# An antibody Fv against a thioredoxin family protein

The site on this thioredoxin family protein from Erysipelotrichaceae posed a problem of mixed chemistry. Its helices and loops set aromatic and aliphatic side chains among acidic and basic ones, so an antibody had to cover greasy surface without stranding the charges beside it.

Target sequence: MKQIHTLEEVNQLKNSTKPVVFLWSANWCPDCLYLVPFLDQIEKDNPDFDFYKLDRDELLDEAIDQEILGIPSFTVFKNSKEIGRFVSKLRKTPQEIQEFLNSVKEA

Starting Fv sequence: VH: EVQLVQSGAEVKKPGASVKVSCKASGYTSTVDVFHWVRQAPGQGLEWIGGILTVLDHTFYRRKFQGRVTMTADTSTSTVYMELSSLRSEDTAVYYCARIIFIEDGEAEYWGQGTLVTVSS VL: DVQVTQSPSSLSASVGDRVTITCRSSQSLDGDYGISYLSWYLHKPGKAPQLLIYEVSKRESGVPDRFSGSGSGTDFTLTISSLQPEDFATYYCQQLYEKDYTFGQGTKVEIK

Predicted structure:
Amino acid sequence: MKQIHTLEEVNQLKNSTKPVVFLWSANWCPDCLYLVPFLDQIEKDNPDFDFYKLDRDELLDEAIDQEILGIPSFTVFKNSKEIGRFVSKLRKTPQEIQEFLNSVKEA
Amino acid sequence: EVQLVQSGAEVKKPGASVKVSCKASGYTSTVDVFHWVRQAPGQGLEWIGGILTVLDHTFYRRKFQGRVTMTADTSTSTVYMELSSLRSEDTAVYYCARIIFIEDGEAEYWGQGTLVTVSS
Amino acid sequence: DVQVTQSPSSLSASVGDRVTITCRSSQSLDGDYGISYLSWYLHKPGKAPQLLIYEVSKRESGVPDRFSGSGSGTDFTLTISSLQPEDFATYYCQQLYEKDYTFGQGTKVEIK
């Protein structure tokens, strides 16, 4: 999963006509580390989305603006509009993430 | 069935370095997180840092930043902790701990400990 | 720097006693944008530490039901409902607040 590092990249990707999934993460976060082995398969199983990983500490102002109240968390953007979120302090399983992505795809 | 075997005891002089190994067996995981924890004589437990082996990401306690290096050899399922510029207060038992993440939980395993003695 | 303080530093108890150990953090673990949780470990001389409780209240696999964890904010508790002979040990809380892993100073539980 490709990591992006700048607010400019975030703002450009929000404008995408294809839905963009942002994974908010940190390398020291146990619940984020839990997901690492599953991320490639999640991305492969959901070709209708483009996936990008963001470091919550590196992009803290954007995390605050998106109201990321815990990690790991997911937000989905299309045409500069947020079309889904799976935001919490709780660990998220691959099954829960897949169910979330399915719900966004149907909307 | 999961075992962590650490290298043997070390005696070092002040200013030297020590490299402790931790070999994992019994379960092959695509994601392994290893932490290093030490206990000096008469003291409590102290976290040193950790390594996520699949991404080669390290995270160190600020106190040890610049003196500690953690590395992994995935071909031998072995992680290493190197502590440099040793002082007498670095005399401790050093433990590795392995966290294995599974879809519905996690399991944590510990090595037997390695005594490092720093004496002038 | 975030500090974690355990209370008491030691206690004496008998088999069958209910034992309570507290852990206090200098930072609230319930912050809106913070990442935090708390674990409890058991440690005996000559043995590796053993994880008992993670994420405040979840028991690690194989840990007996007599061990329970609770708490929120700055105050957390490990409870041993009926102390057994194998429970005489030193207990540590470990806090993760943001990127900082910090052990408390330990609580030694001794036989009375």
């Amino acid at each position: 999963m490709k990591q992006i590092h700048t607010l400019e990249e975030v703002n450009q990707l929000k404008n995408s006509t294809k839905p963009v999934v942002f994974l908010w993460s940190a390398n020291w976060c146990p619940d984020c580390l839990y997901l690492v082995p599953f991320l490639d398969q999640i991305e492969k199983d959901n070709p209708d989305f483009d996936f990008y990983k963001l470091d919550r500490d590196e992009l803290l102002d954007e995390a605050i603006d998106q109201e990321i109240l815990g990690i790991p968390s997911f937000t989905v953007f299309k045409n500069s509009k947020e079309i889904g979120r799976f935001v919490s302090k709780l660990r998220k399983t691959p099954q829960e993430i897949q169910e979330f992505l399915n719900s966004v795809k149907e909307a | 069935e999961v075992q962590l075997v650490q290298s043997g005891a070390e005696v070092k002089k002040p200013g030297a370095s020590v490299k402790v190994s931790c070999k994992a067996s019994g379960y092959t995981s695509t994601v392994d997180v290893f932490h290093w924890v030490r206990q000096a004589p008469g003291q409590g437990l102290e976290w040193i840092g950790g390594i996520l082996t699949v991404l080669d990401h390290t995270f160190y306690r600020r106190k040890f930043q610049g003196r500690v290096t953690m590395t992994a050899d995935t071909s031998t399922s072995t992680v290493y902790m190197e502590l440099s510029s040793l002082r007498s207060e670095d005399t401790a038992v050093y433990y590795c701990a392995r966290i294995i993440f599974i879809e519905d939980g996690e399991a944590e395993y510990w090595g037997q400990g390695t005594l490092v003695t720093v004496s002038s | 720097d975030v500090q974690v303080t355990q209370s008491p530093s030691s206690l004496s108890a008998s088999v069958g006693d209910r034992v309570t150990i507290t852990c206090r953090s200098s930072q609230s673990l319930d912050g809106d944008y913070g990442i935090s949780y708390l674990s409890w470990y058991l440690h005996k001389p000559g043995k590796a530490p053993q994880l008992l409780i993670y994420e405040v209240s979840k028991r690690e696999s194989g840990v007996p039901d007599r061990f329970s964890g609770s708490g929120s904010g700055t105050d957390f508790t490990l409870t041993i409902s009926s102390l057994q002979p194998e429970d005489f040990a030193t207990y540590y809380c470990q806090q993760l607040y943001e990127k900082d892993y910090t052990f408390g100073q330990g609580t030694k539980v001794e036989i009375k």

All structures and binding outcomes here were computational predictions, and none was measured. Numbering runs sequentially along each chain and follows no antibody scheme. Binder residues are marked heavy or light, and each variant was compared with the parent, the best design up to that point.

## Heavy CDR-H3

The first variant, heavy F101R+G105R, put two arginines into CDR-H3. The starting design could not be placed reliably on the target, so the old residues' contacts were unknown. Computed binding went down. The variant's placement was also uncertain, leaving no structural explanation and no way to divide the effect between the mutations.

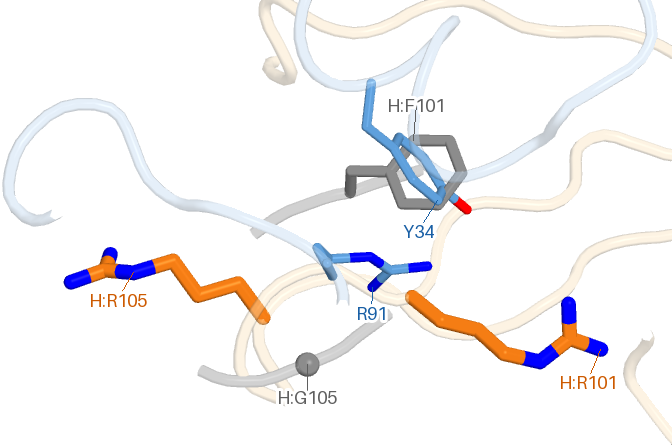
Heavy F101R+G105R is shown with target Y34 and R91, the old binder laid onto the new pose, with old side chains gray, new ones orange and target residues blue. In every panel, a dashed line is a polar contact in that particular model; the discussion ignores those that don't recur across predictions.

Heavy E106K reversed a charge in the same loop, again with no dependable contacts to start from. It was predicted to be deleterious, and the starting design remained the parent. No trustworthy pose emerged, so repulsion from target R91, nearby in the tentative model, was only a possibility.

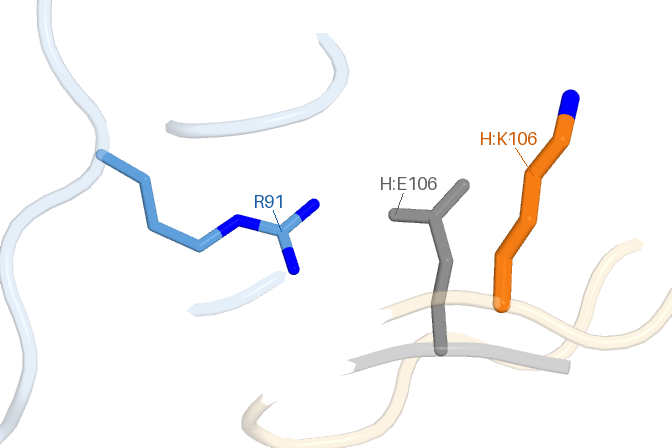
Heavy E106K is shown with target R91.

## The light-chain loops and CDR-H3

Light I35N exchanged a hydrophobic CDR-L1 residue, whose partners were unknown, for a small amide. Predicted binding was stronger, and this variant became the parent. Light N35 grazed target D31 and K89, suggesting that a polar group suited these charged surroundings better than a branched hydrocarbon.

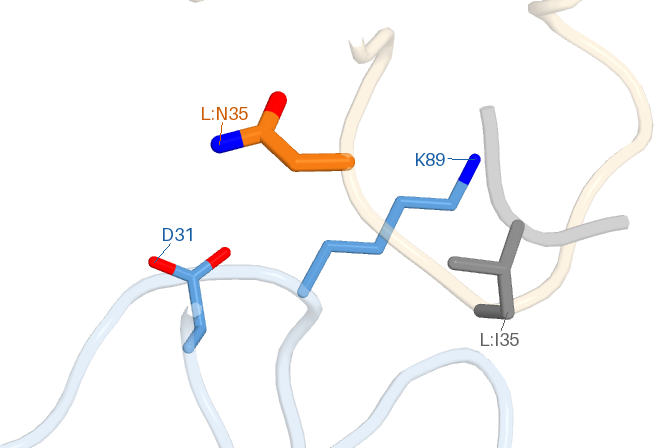
Light I35N is shown with target D31 and K89, the old binder laid onto the new pose.

Heavy E103Y put an aromatic ring in place of a glutamate that rested against target T93. The variant was far inferior by the score and was dropped. It no longer had a dependable pose, so contacts could not show whether added bulk or lost charge was responsible.

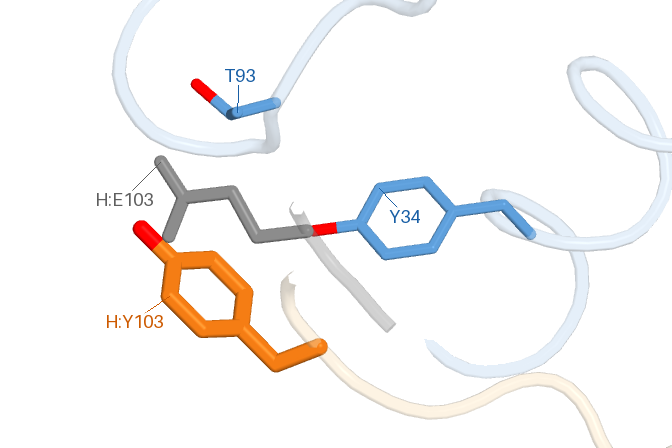
Heavy E103Y is shown with target Y34 and T93.

In CDR-L3, light K99I replaced a lysine that lay against target W28. Computed binding fell sharply, and the parent was kept. The placement again became uncertain. Lysine can lay its flexible methylene chain along a ring while keeping its tip in water, which a short, branched isoleucine may have been unable to imitate.

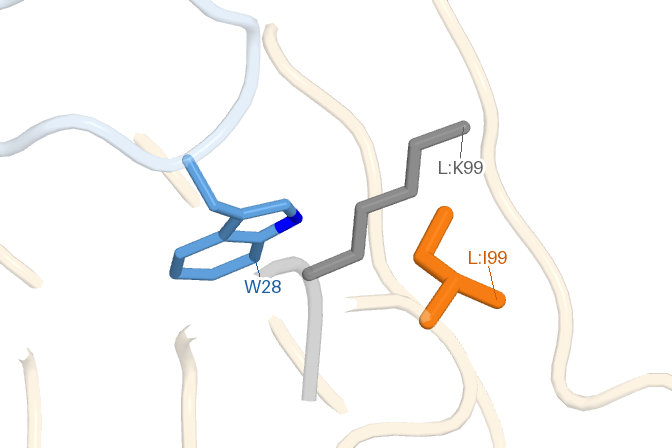
Light K99I is shown with target W28.

## Heavy CDR-H2 and light CDR-L1

Heavy L52V+H57F altered two CDR-H2 residues: the leucine touched target L33, while the histidine packed against target N27 and hydrogen-bonded to it. Predicted binding was much stronger, and both mutations were carried forward.

Heavy V52 still met target L33, and heavy F57 gave up the hydrogen bond but covered both target N27 and W28. Heavy L55 gained contact with target N27, as did heavy F59 and light E98 with target W28. Meanwhile, heavy I102 and G105 lost backbone hydrogen bonds to target R91, and heavy E103 left target T93. Enclosing the tryptophan probably outweighed those losses, though this variant alone could not assign credit to either mutation.

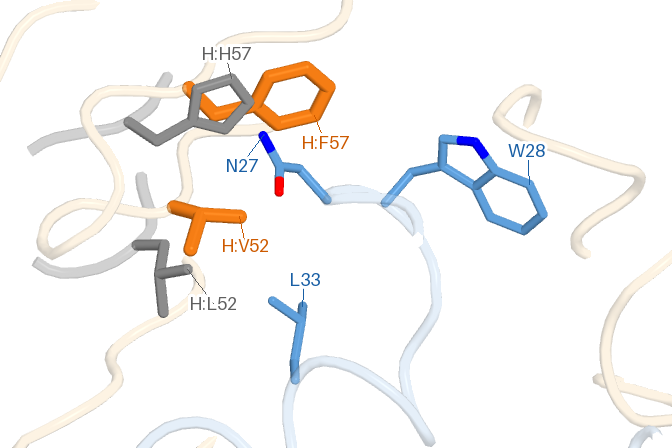
Heavy L52V+H57F is shown with target N27, W28 and L33.

Heavy F57Y + light Y33E added a hydroxyl to the ring on target N27 and W28, and replaced a CDR-L1 tyrosine that brushed target L69 and K89. The pair was inferior by the score and was not kept. Heavy Y57 retained both partners, whereas light E33 only skimmed target L69. Either a poorly accommodated hydroxyl or the loss of the light-chain ring could have been the cause.

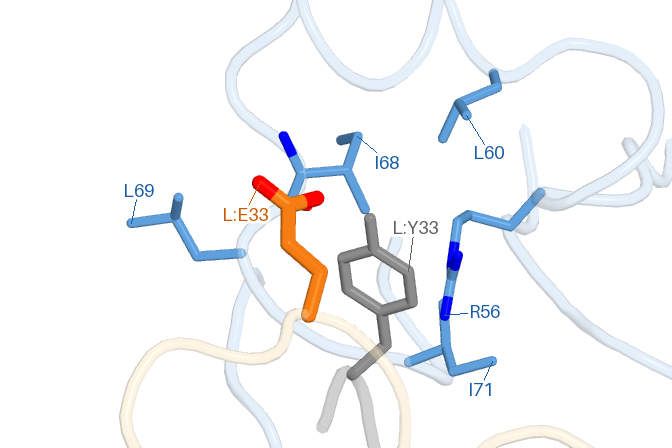
Light Y33E is shown with target R56, L60, I68, L69 and I71.

Light G31A added a methyl group to a glycine in faint contact with target K89. Computed binding went up, making this the new parent. The backbone of light A31 hydrogen-bonded to target K89, light G34 formed a backbone-to-backbone hydrogen bond with target L69, and light E55 no longer sat close to the like charge of target D31. Because alanine restricts backbone motion, it plausibly favored a loop shape that matched the target.

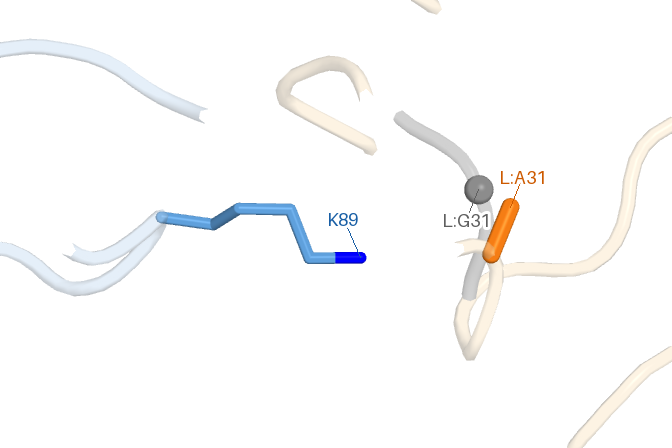
Light G31A is shown with target K89, the old binder laid onto the new pose.

## Across CDR-L3, CDR-L1 and CDR-H3

Light K99E reversed the charge of the lysine resting on target W28. Predicted binding was weaker, so the lysine stayed. Glutamate still lay against the ring, but light E55 was once more near target D31. Together with the isoleucine result, this suggested that a flexible, polar-tipped side chain preserved the packing, while extra negative charge was unwelcome.

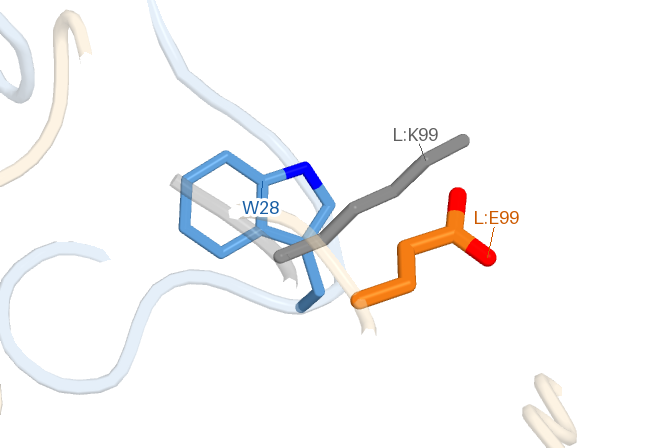
Light K99E is shown with target W28.

Light Y33F removed the hydroxyl from a tyrosine that, in this parent, hydrogen-bonded to target R56 and leaned on target L69. The mutation was predicted to be neutral and was not adopted. Phenylalanine settled against target R56 and L60, so new packing apparently made up for the lost contacts.

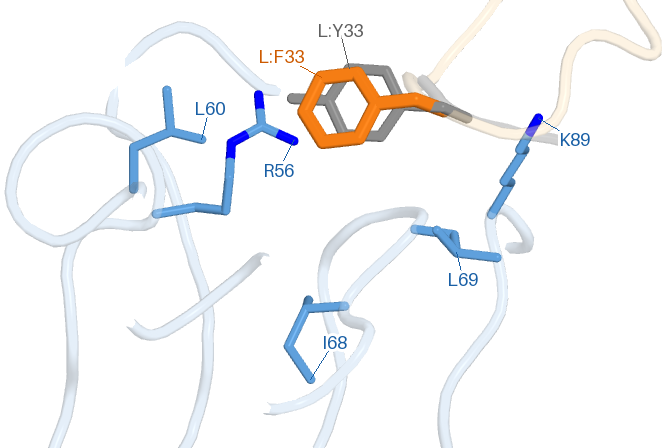
Light Y33F is shown with target R56, L60, I68, L69 and K89.

Heavy E103D shortened a residue that now made a backbone hydrogen bond to target Y34. Computed binding was essentially unchanged, and the parent stood. Aspartate kept that bond, as expected for a main-chain interaction. Unlike the earlier tyrosine, it also preserved the charge and added no bulk, which may explain why it was tolerated.

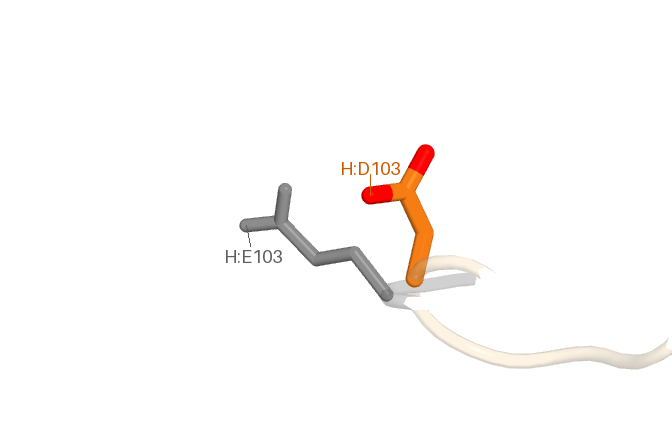
Heavy E103D is shown with no target residue close enough to be drawn.

Heavy G105R + light D32G changed two marginal contacts, the glycine's with target Y34 and R91 and the aspartate's with target L69 and K89. The variant was about level with the parent by the score, and neither mutation was retained.

Heavy R105 found no lasting partner. The backbones of light G32 and D30 bonded to target K89 in place of light A31, and light Y33 gained packing against target W28 and R56. However, heavy F101 lost contact with target P30, and heavy E103 lost its bond to target Y34. The gains and losses seemed to cancel.

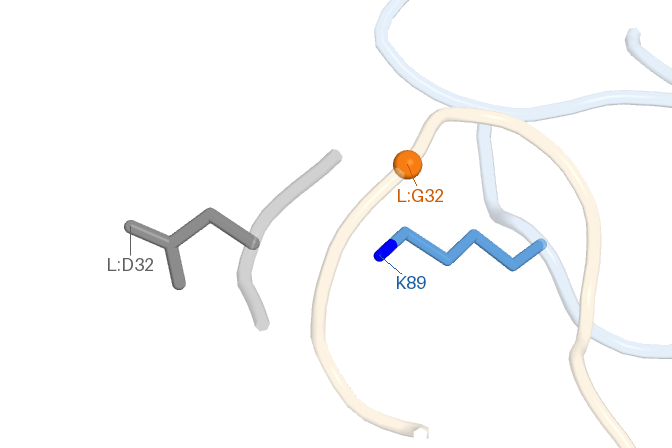
Light D32G is shown with target K89, the old binder laid onto the new pose.

Light Y33D substituted a short acid for the tyrosine that engaged target R56 and L69. It was predicted to be deleterious and was set aside. Aspartate made no consistent target contact, and the backbone bond between light G34 and target L69 disappeared. Since phenylalanine had been tolerated, the ring probably mattered more than the hydroxyl, a reading also consistent with the variant containing light Y33E.

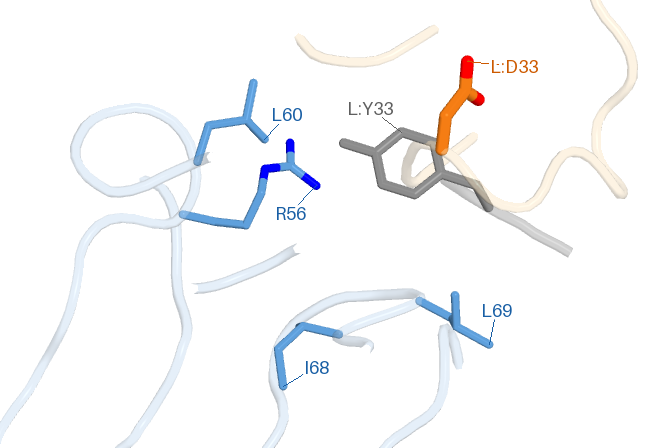
Light Y33D is shown with target R56, L60, I68 and L69.

## The heavy-chain loops facing target W28 and Y34

Heavy F57R placed a flexible cation where phenylalanine covered target N27 and W28. Predicted binding was far weaker, and the parent was retained. Arginine reached only target N27, which heavy L55 no longer touched. New contacts formed between heavy V33 and target L33, heavy V52 and target N27, and light N35 and target W28, but they apparently could not replace the ring against the tryptophan.

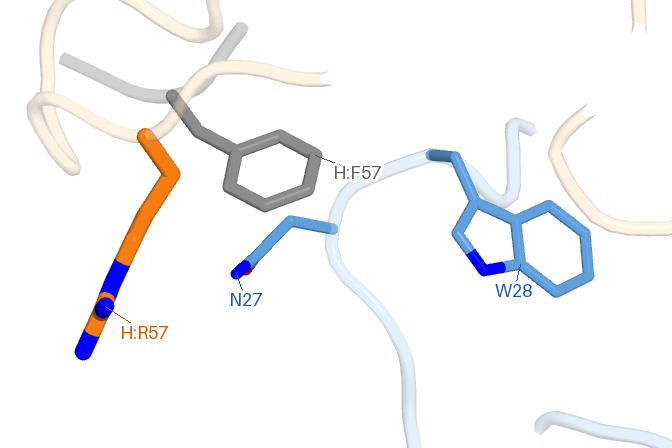
Heavy F57R is shown with target N27 and W28.

Heavy I102L moved the branch point of a side chain that only grazed target Y34. Computed binding stayed about the same, so the parent did too. Leucine made equally slight contact, suggesting that the target did little to distinguish these two shapes.

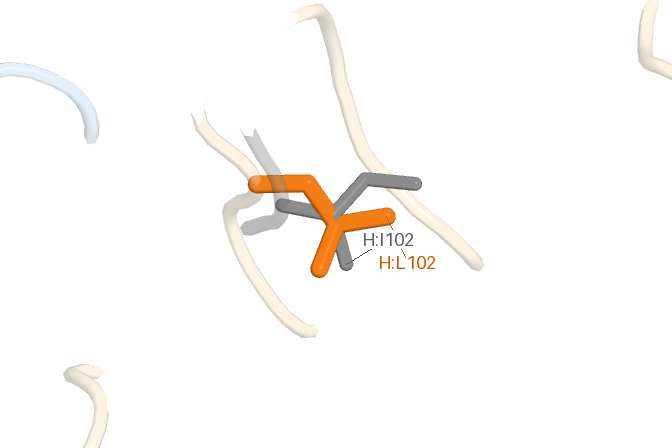
Heavy I102L is shown with no target residue near enough to be drawn.

Heavy F57H restored the starting histidine in place of the ring spanning target N27 and W28. The variant was inferior by the score and was not kept. Like arginine, histidine contacted target N27 but missed W28. This single reversion supported a contribution from phenylalanine itself, probably through hydrophobic packing on the tryptophan, while the separate effect of heavy L52V remained unknown.

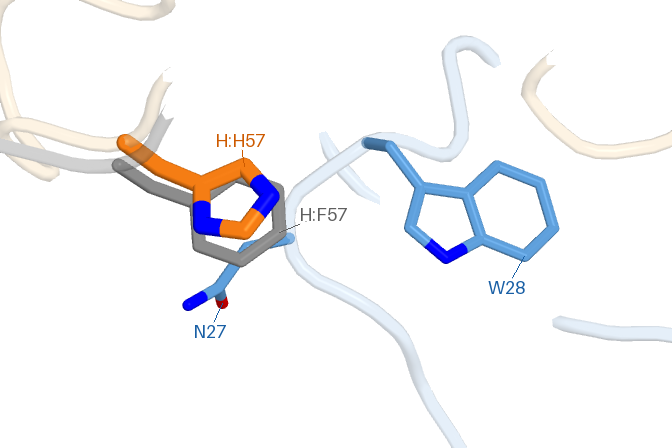
Heavy F57H is shown with target N27 and W28.

## The interface as a whole

The best design overall carried heavy L52V+H57F and light G31A+I35N. It was far superior to the start by the score, and its interface was predicted with confidence.

Final Fv sequence: VH: EVQLVQSGAEVKKPGASVKVSCKASGYTSTVDVFHWVRQAPGQGLEWIGGIVTVLDFTFYRRKFQGRVTMTADTSTSTVYMELSSLRSEDTAVYYCARIIFIEDGEAEYWGQGTLVTVSS VL: DVQVTQSPSSLSASVGDRVTITCRSSQSLDADYGNSYLSWYLHKPGKAPQLLIYEVSKRESGVPDRFSGSGSGTDFTLTISSLQPEDFATYYCQQLYEKDYTFGQGTKVEIK

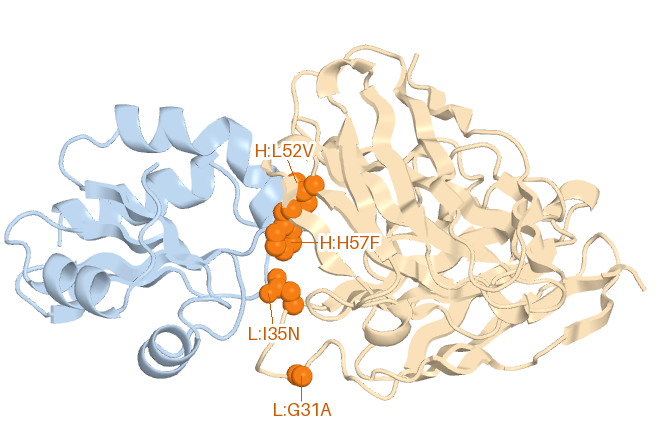
The whole final complex is shown with the target pale blue, the binder pale orange and the side chains that differ from the start as orange spheres.

The predictions favored a binder that surrounded target W28, using phenylalanines at heavy 57 and 59 together with light E98 and K99. Beside this cluster, hydrophobic heavy V31, V52 and F101 and light L96 covered the helical surface formed by target P30, L33, Y34, V36 and P37, although none of those four positions was tested alone.

In CDR-L1, the predictions favored alanine over glycine at light 31, an aromatic ring at light 33, and asparagine at light 35, which in the final model hydrogen-bonded to the backbone of target I71 and K89. Light Y37 added a hydrogen bond to target D31. Acidic side chains met the target's arginines: heavy E106 formed a salt bridge with target R91, and light E98 formed one with target R56 despite lying near target D57.

Conservative mutations at heavy 102 and 103 left computed binding about the same, as did removing the hydroxyl at light 33. The choices to avoid, by these predictions, were arginine or histidine at heavy 57, tyrosine at heavy 103, lysine at heavy 106, a short acid at light 33, and isoleucine or glutamate in place of light K99.